Mutational analysis of a minibinder against an ArsR-type helix-turn-helix domain

An arginine projecting from a target helix was the most distinctive residue of the site, with several side chains of the starting binder gathered around it. The target was an HTH arsR-type domain-containing protein from Burkholderiales, possibly one domain of it, and the binder had 83 residues and three helices. All structures and outcomes were computed, and none was confirmed by experiment.

Target sequence: MDDMHEVFESVARYFGVLGEPTRLRILHALCQEEKCVNEIIQATGLAQANASRHLGLMYQAGMLSRRREGTQIFYKVADPMYVELCRTVSIQLISRTESASTARESLSHFAAEMQPRVGGEPSIKSQPPANRKEEASV

Starting binder: SNYFSGLSPEEFAKVMADIADEQLELSLDSDAYPNPYGFTKEDHEEVFDEFKRMGAETKDLDVVQASADRVVERIKARKAAQQ

In silico complex, binder last:
Amino acid sequence: MDDMHEVFESVARYFGVLGEPTRLRILHALCQEEKCVNEIIQATGLAQANASRHLGLMYQAGMLSRRREGTQIFYKVADPMYVELCRTVSIQLISRTESASTARESLSHFAAEMQPRVGGEPSIKSQPPANRKEEASV
Amino acid sequence: SNYFSGLSPEEFAKVMADIADEQLELSLDSDAYPNPYGFTKEDHEEVFDEFKRMGAETKDLDVVQASADRVVERIKARKAAQQ
């Protein structure tokens, strides 16, 4: 089926952009809030030229968005689906990893951090007032 | 998200070259892209030239990036030896 070939190619490319350790390190650094390039380099330990190439690729692929503010460029995750997918995979990997191992602890830490946050937005990721639920329980 | 879908080899090479040209220009802006390893303009050009060269050779994003990563590591080693 010719239509299905294009579908498989498109889906494979999507995972290919995501499925690279350096890009996952960048995604992890950005998962909770946008960062300027200096903050990304500090968080990831990447050489600037490495960070630049991966950020450029992730931006062109639509995984990241960016904005200039003064002399700084800030990057953010364009779609929280990328963060959620990584967390889902990590949870699955945890279930297959022996208890109390260093690997399992590292996966658990990564998964806990891979939750999109509402940085700077009025609706904070800490739960909005649950007034409707509280009213219902009354 | 579908940016790379269905690209011919020529279209892919152009996308890689466009990324390289834009990111090279940004990388030379020391206010926007800090340079703790002291890469010169020529060092950055060497890295992005390899990225473009490999983007013309293959559509495998990981191969293109790995080739450029090796150039970065070679430059870092060269600078460390000059200390």

That arginine, target R53, lay against binder F48, F51 and A68 and formed a salt bridge with binder D69. Each variant was compared with the parent sequence, meaning the best design up to that point. All mutations were in the binder.

Against the parent sequence, F48T+K76Q likely tied on binding and was not kept. In helix 2, T48 replaced aromatic packing on target R53 with a hydrogen bond, while position 76 stayed marginal. Binder Q65 and A68 lost their contacts with the arginine, which may have offset the new bond.

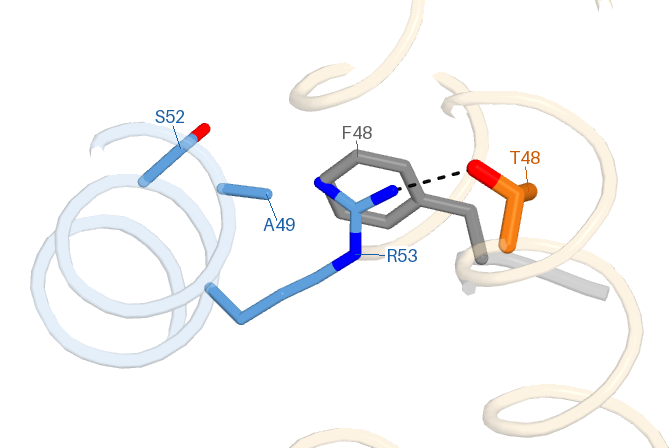
F48T beside target A49, S52 and R53, with the old side chain in gray, the new one in orange and the target residues in blue. Dashes in these pictures mark polar contacts in a single prediction; only those that persist from model to model count as bonds in the text.

In this model, I19E+Q23E+Q65N appeared to leave the binder worse at binding the target. No reliable complex was predicted. In helix 1, I19 had covered target G56, L57 and Q60, and Q23 had hydrogen-bonded to target S52 and R66; Q65, in helix 3, had bonded to target R53. A charge on the largely nonpolar patch beneath I19 was one plausible cause.

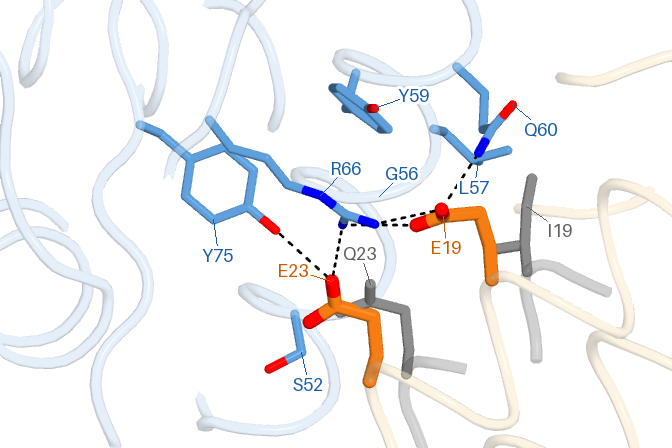
Q23E and I19E near target S52, G56, L57, Q60 and R66.

For Q23N, predicted binding showed a loss relative to the parent sequence. The model could not place this variant with confidence. Asparagine keeps the amide but is one methylene shorter, so it probably could not span target S52 and R66 as glutamine had.

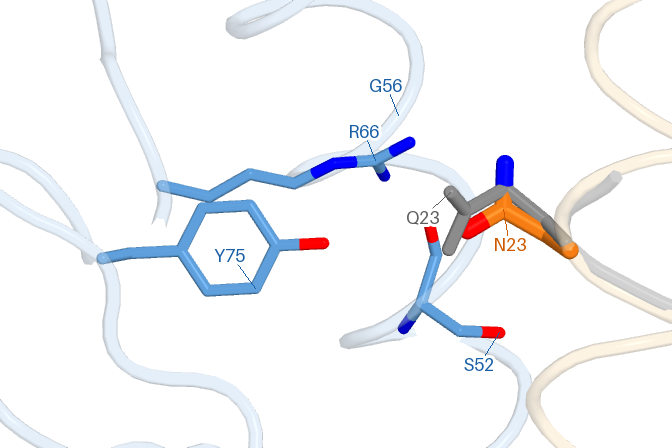
Q23N with target S52, G56, R66 and Y75.

Under F4Y+H44F, modelled binding was better, and this variant became the parent sequence. Y4, in the N-terminal loop, kept the contact with target L57 and added target A61. In helix 2, H44 had only grazed target Q48, whereas F44 rested on both Q48 and A49. Either extension of aromatic packing could have supplied the gain.

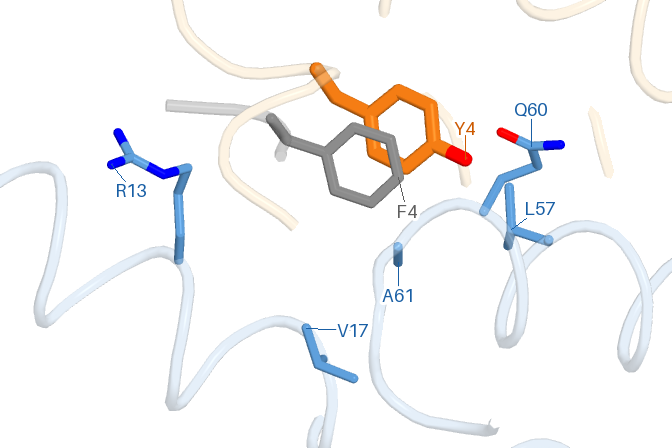
F4Y among target R13, V17, L57, Q60 and A61.

N2S+Y33N likely lost to the parent sequence on binding. Position 2 remained peripheral. In the loop after helix 1, N33 still touched target V37 and Q48 but gave up the tyrosine's packing on target S52 and its hydrogen bonds to target Q48 and Y75. Binder Q23 also traded its bonds to target S52 and R66 for one to Y75, suggesting a disturbed polar network.

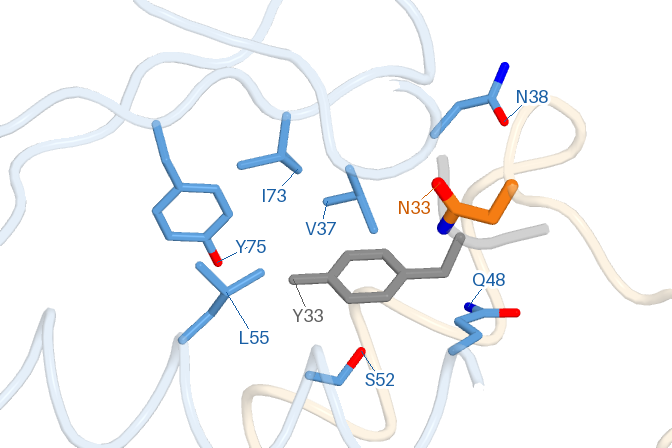
Y33N near target V37, Q48, S52 and Y75.

N2S+S27D+Y33N appeared in the model to make the binder better at binding, and it became the parent sequence. It differed from the preceding variant only by S27D, which isolated that mutation as the benefit in this background. Like serine, D27 in helix 1 hydrogen-bonded to target Q48 and S52, but it now bonded to Q48 through its side chain and also lay against it. The carboxylate, a good acceptor, apparently more than compensated for the missing tyrosine.

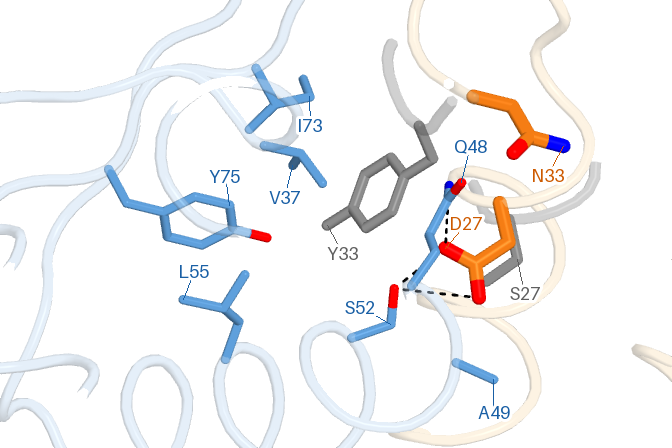
Y33N and S27D with target V37, Q48, A49, S52 and Y75.

The computed result for M16R+D31Y+L61N was a large loss of binding. No dependable pose emerged. M16 in helix 1 and L61 in helix 3 had both contacted target L57, and loop residue D31 had hydrogen-bonded to target T71. Surrounding a leucine with charged and polar groups was probably unfavorable, although the mutations were not separated.

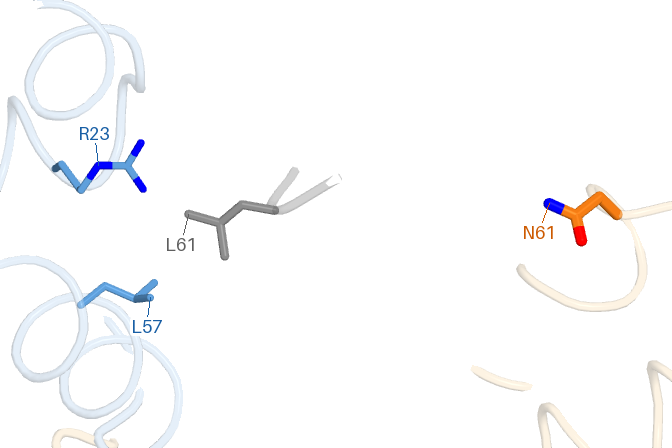
L61N near target R23 and L57, with the variant laid onto the parent's pose.

With Y3N+N35H+V47L, predicted binding was far worse. The variant had no credible docked position. Y3 had spread over target R13, V17 and A61, a surface too broad for asparagine to cover. V47 in helix 2 had met target A49, and loop residue N35 had hardly reached target Q48.

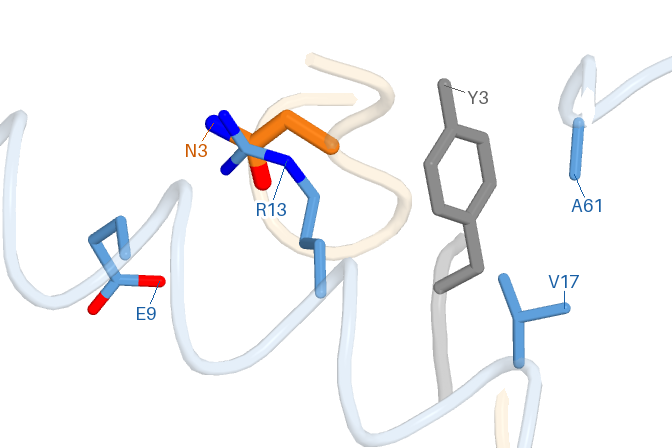
Y3N near target R13, V17 and A61, with the variant superimposed on the parent's pose.

Against the parent sequence, D27S+D31E+V47L likely lost heavily on binding. The model again found no trustworthy complex. Reverting D27 while retaining N33 recreated the pairing that had fared poorly earlier. The longer side chains at positions 31 and 47 may also have fitted badly against target T71 and A49.

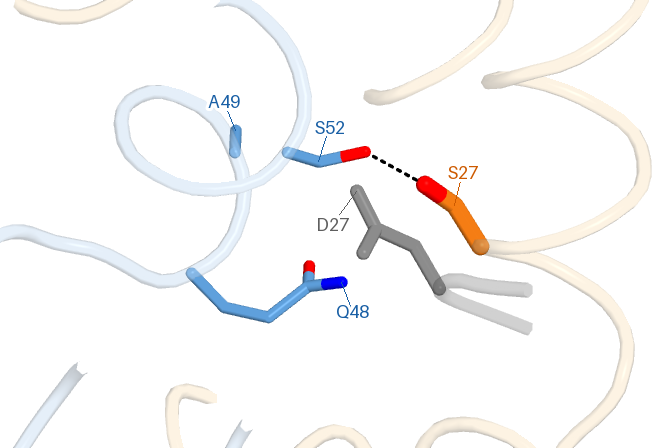
D27S beside target Q48, A49 and S52.

In the model, Y37D appeared to improve binding, and it was carried forward. This loop residue kept its contact with target A47 and gained a hydrogen bond to the backbone of target Q48. Carboxylates suit the exposed backbone amides at the start of a helix, which probably explained the gain despite a lost bond between binder Q65 and target H54.

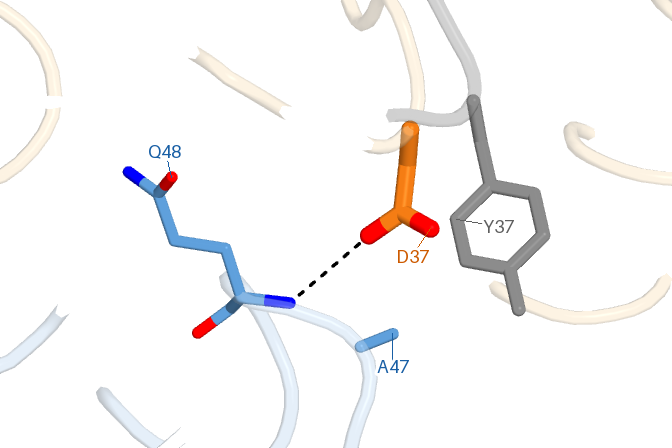
Y37D beside target A47 and Q48.

For Q23E+A32V, the prediction was a large loss in binding relative to the parent sequence. No convincing pose was obtained. Glutamate cannot donate the hydrogen bond that Q23 had made to the backbone of target S52, a possible contributor. Loop residue A32 had only skimmed target N38, T71 and Q72.

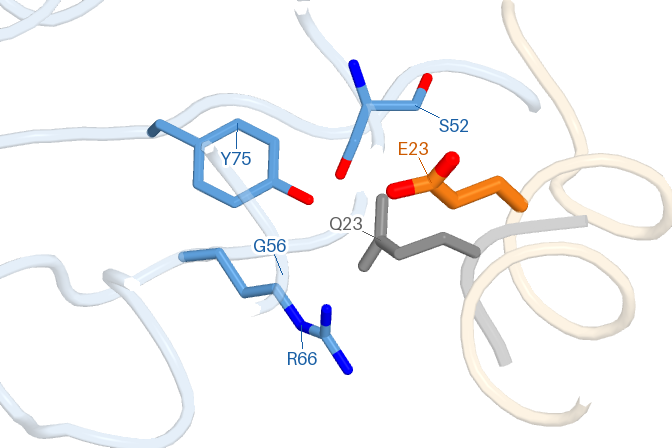
Q23E near target S52, G56, R66 and Y75, with the variant laid onto the parent's pose.

Under I19L+F48L, computed binding was far worse. L19 kept target Q60 but lost G56 and L57, and L48 scarcely reached target R53. Binder M16 also left target L57, and Q23 lost its bond to target R66. Both substitutions preserved hydrophobicity, so shape seemed to matter: a branched isoleucine against the target helix, a flat ring against the arginine, or both.

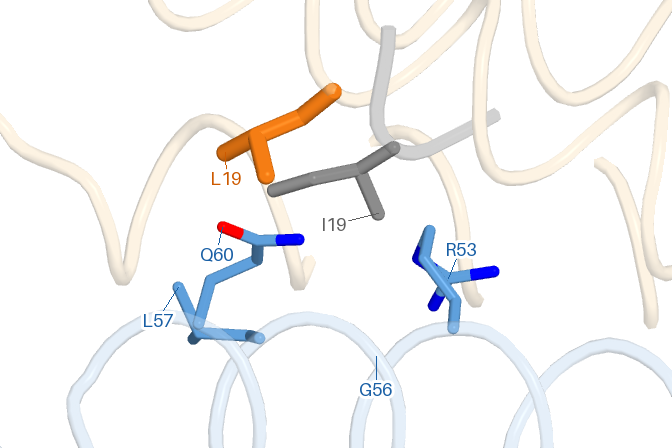
I19L with target R53, G56, L57 and Q60.

D62H likely tied with the parent sequence on binding and was not adopted. In helix 3, D62 had sat near the like charge of target E20, whereas H62 made no persistent target contact. Removing that repulsion apparently mattered little.

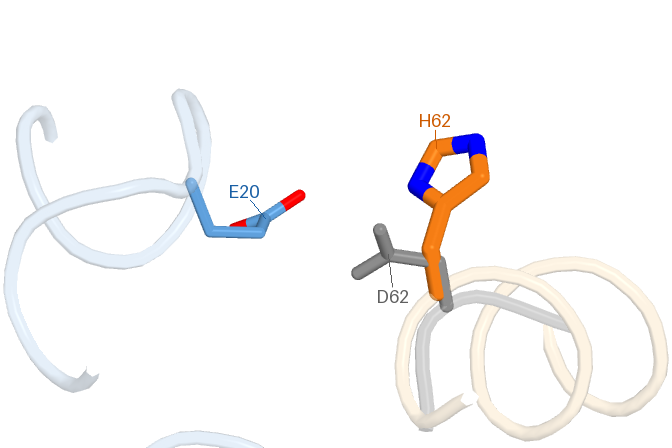
D62H near target E20.

P34L+F44V+F51M appeared to leave the binder much worse at binding in this model. Its placement on the target was uncertain. P34 had touched target N38, while F44 and F51 in helix 2 had rested on target Q48 and A49 and on R53, respectively. Removing both rings and a loop-stiffening proline could have harmed the fold as well as the interface.

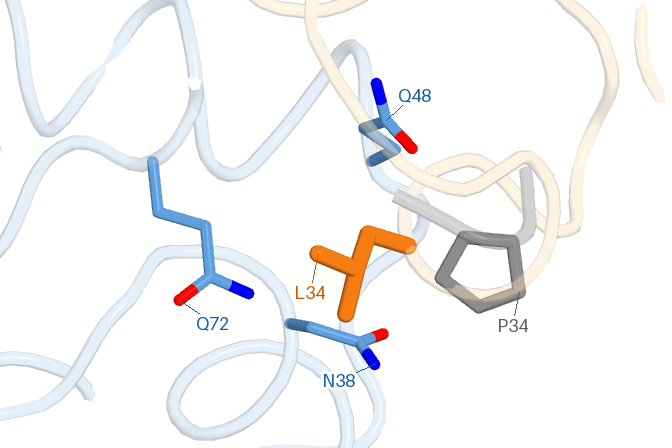
P34L near target N38, Q48 and Q72, with the variant superimposed on the parent's pose.

Predicted binding of Y3Q+M16R showed a large loss relative to the parent sequence. No well-defined complex formed in the model. Y3 had lain on target R13 and A61, and M16 on target L57. Each position had now been changed in two heavily losing variants, consistent with a need for nonpolar surface, but neither was tested alone.

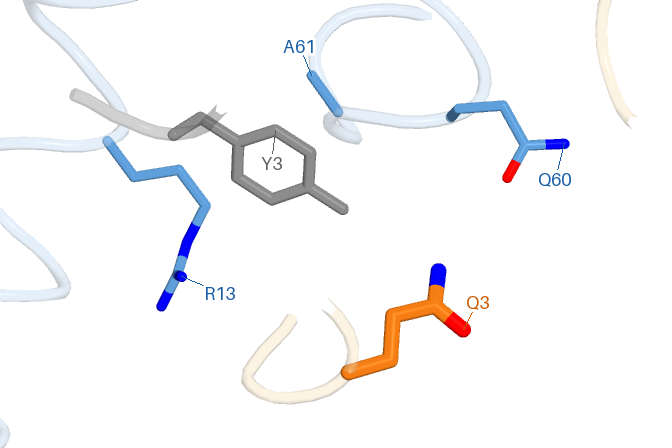
Y3Q near target R13, Q60 and A61, with the variant laid onto the parent's pose.

Under S5E+Q23E+Q65D, modelled binding was essentially unaffected, and the parent sequence was retained. Position 5 stayed clear of the target. E23 lost the bond to the backbone of target S52 but formed a salt bridge with target R66, and D65 formed salt bridges with target R23 and R53. Q23E was therefore tolerable in this combination, perhaps because D65 offset its cost.

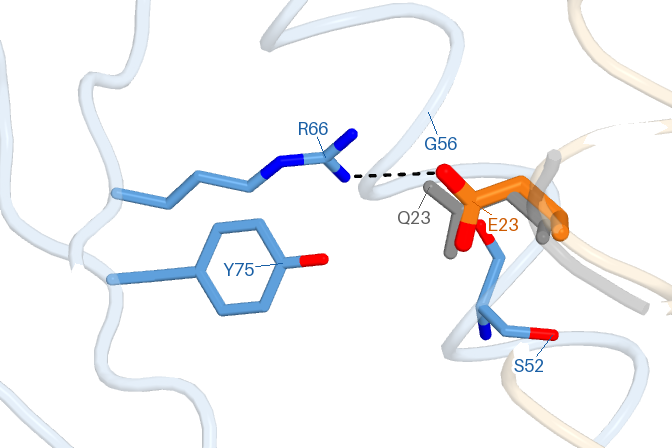
Q23E with target S52, G56, R66 and Y75.

Against the parent sequence, A32V+V64I+Q65D likely won on binding, and it became the new parent. V32 reached target I73, while position 64 remained off the interface. D65 exchanged hydrogen bonds to target R53 and packing on H54 and L57 for salt bridges with target R23 and R53, which plausibly outweighed its proximity to target E20. No mutation was isolated, but the gain suggested that A32V alone had not caused the earlier loss with Q23E.

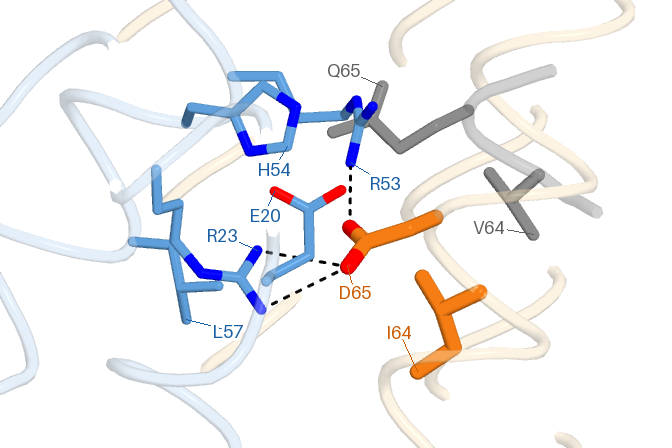
Q65D and V64I near target E20, R23, R53, H54 and L57.

In this model, I19V+V47A+L61E appeared to leave the binder far worse at binding, and it was rejected. V19 retained the isoleucine's partners, but A47 largely withdrew from target A49. E61 gained a salt bridge with target R23 while abandoning target V17 and L57, and binder Y3 also lost L57. The added ion pair apparently did not repay the lost hydrophobic packing.

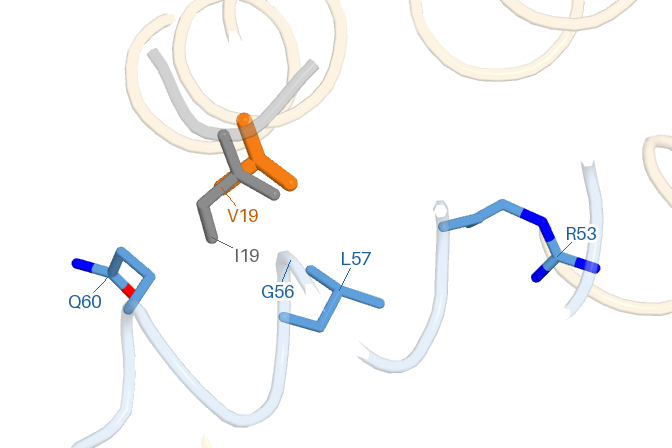
I19V with target R53, G56, L57 and Q60.

The best design overall carried N2S+F4Y+S27D+A32V+Y33N+Y37D+H44F+V64I+Q65D. It was predicted to bind far better than the starting binder, with a confidently modelled interface.

Final binder: SSYYSGLSPEEFAKVMADIADEQLELDLDSDVNPNPDGFTKEDFEEVFDEFKRMGAETKDLDVIDASADRVVERIKARKAAQQ

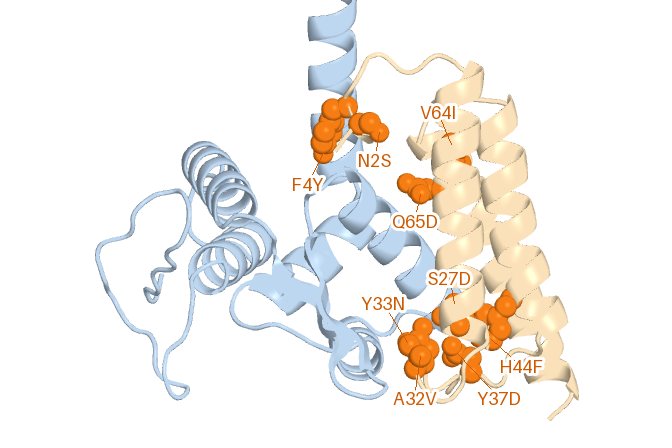
The whole final complex, with the target in pale blue, the binder in pale orange and the side chains that differ from the start as orange spheres.

The predictions favored a binder that enclosed target R53 with aromatic rings at positions 48 and 51 and carboxylates at 65 and 69, with D65 also reaching target R23. They favored nonpolar cover over target V17, L57 and A61, supplied by binder Y3, Y4, I19 and L61, and over target A49, supplied by F44 and V47. Around target Q48 and S52, the preferred side chains were aspartates at 27 and 37 and a glutamine at 23, long enough to bond to target R66 as well. These single-position preferences had the most direct support; the others rested on combined mutations and modelled contacts.

The changes to avoid, according to the predictions, were shortening Q23, combining N33 with serine at 27, and placing polar or charged side chains at 3, 16, 19 or 61. Even conservative hydrophobic substitutions at 19, 47 and 48 occurred only in variants with much weaker predicted binding.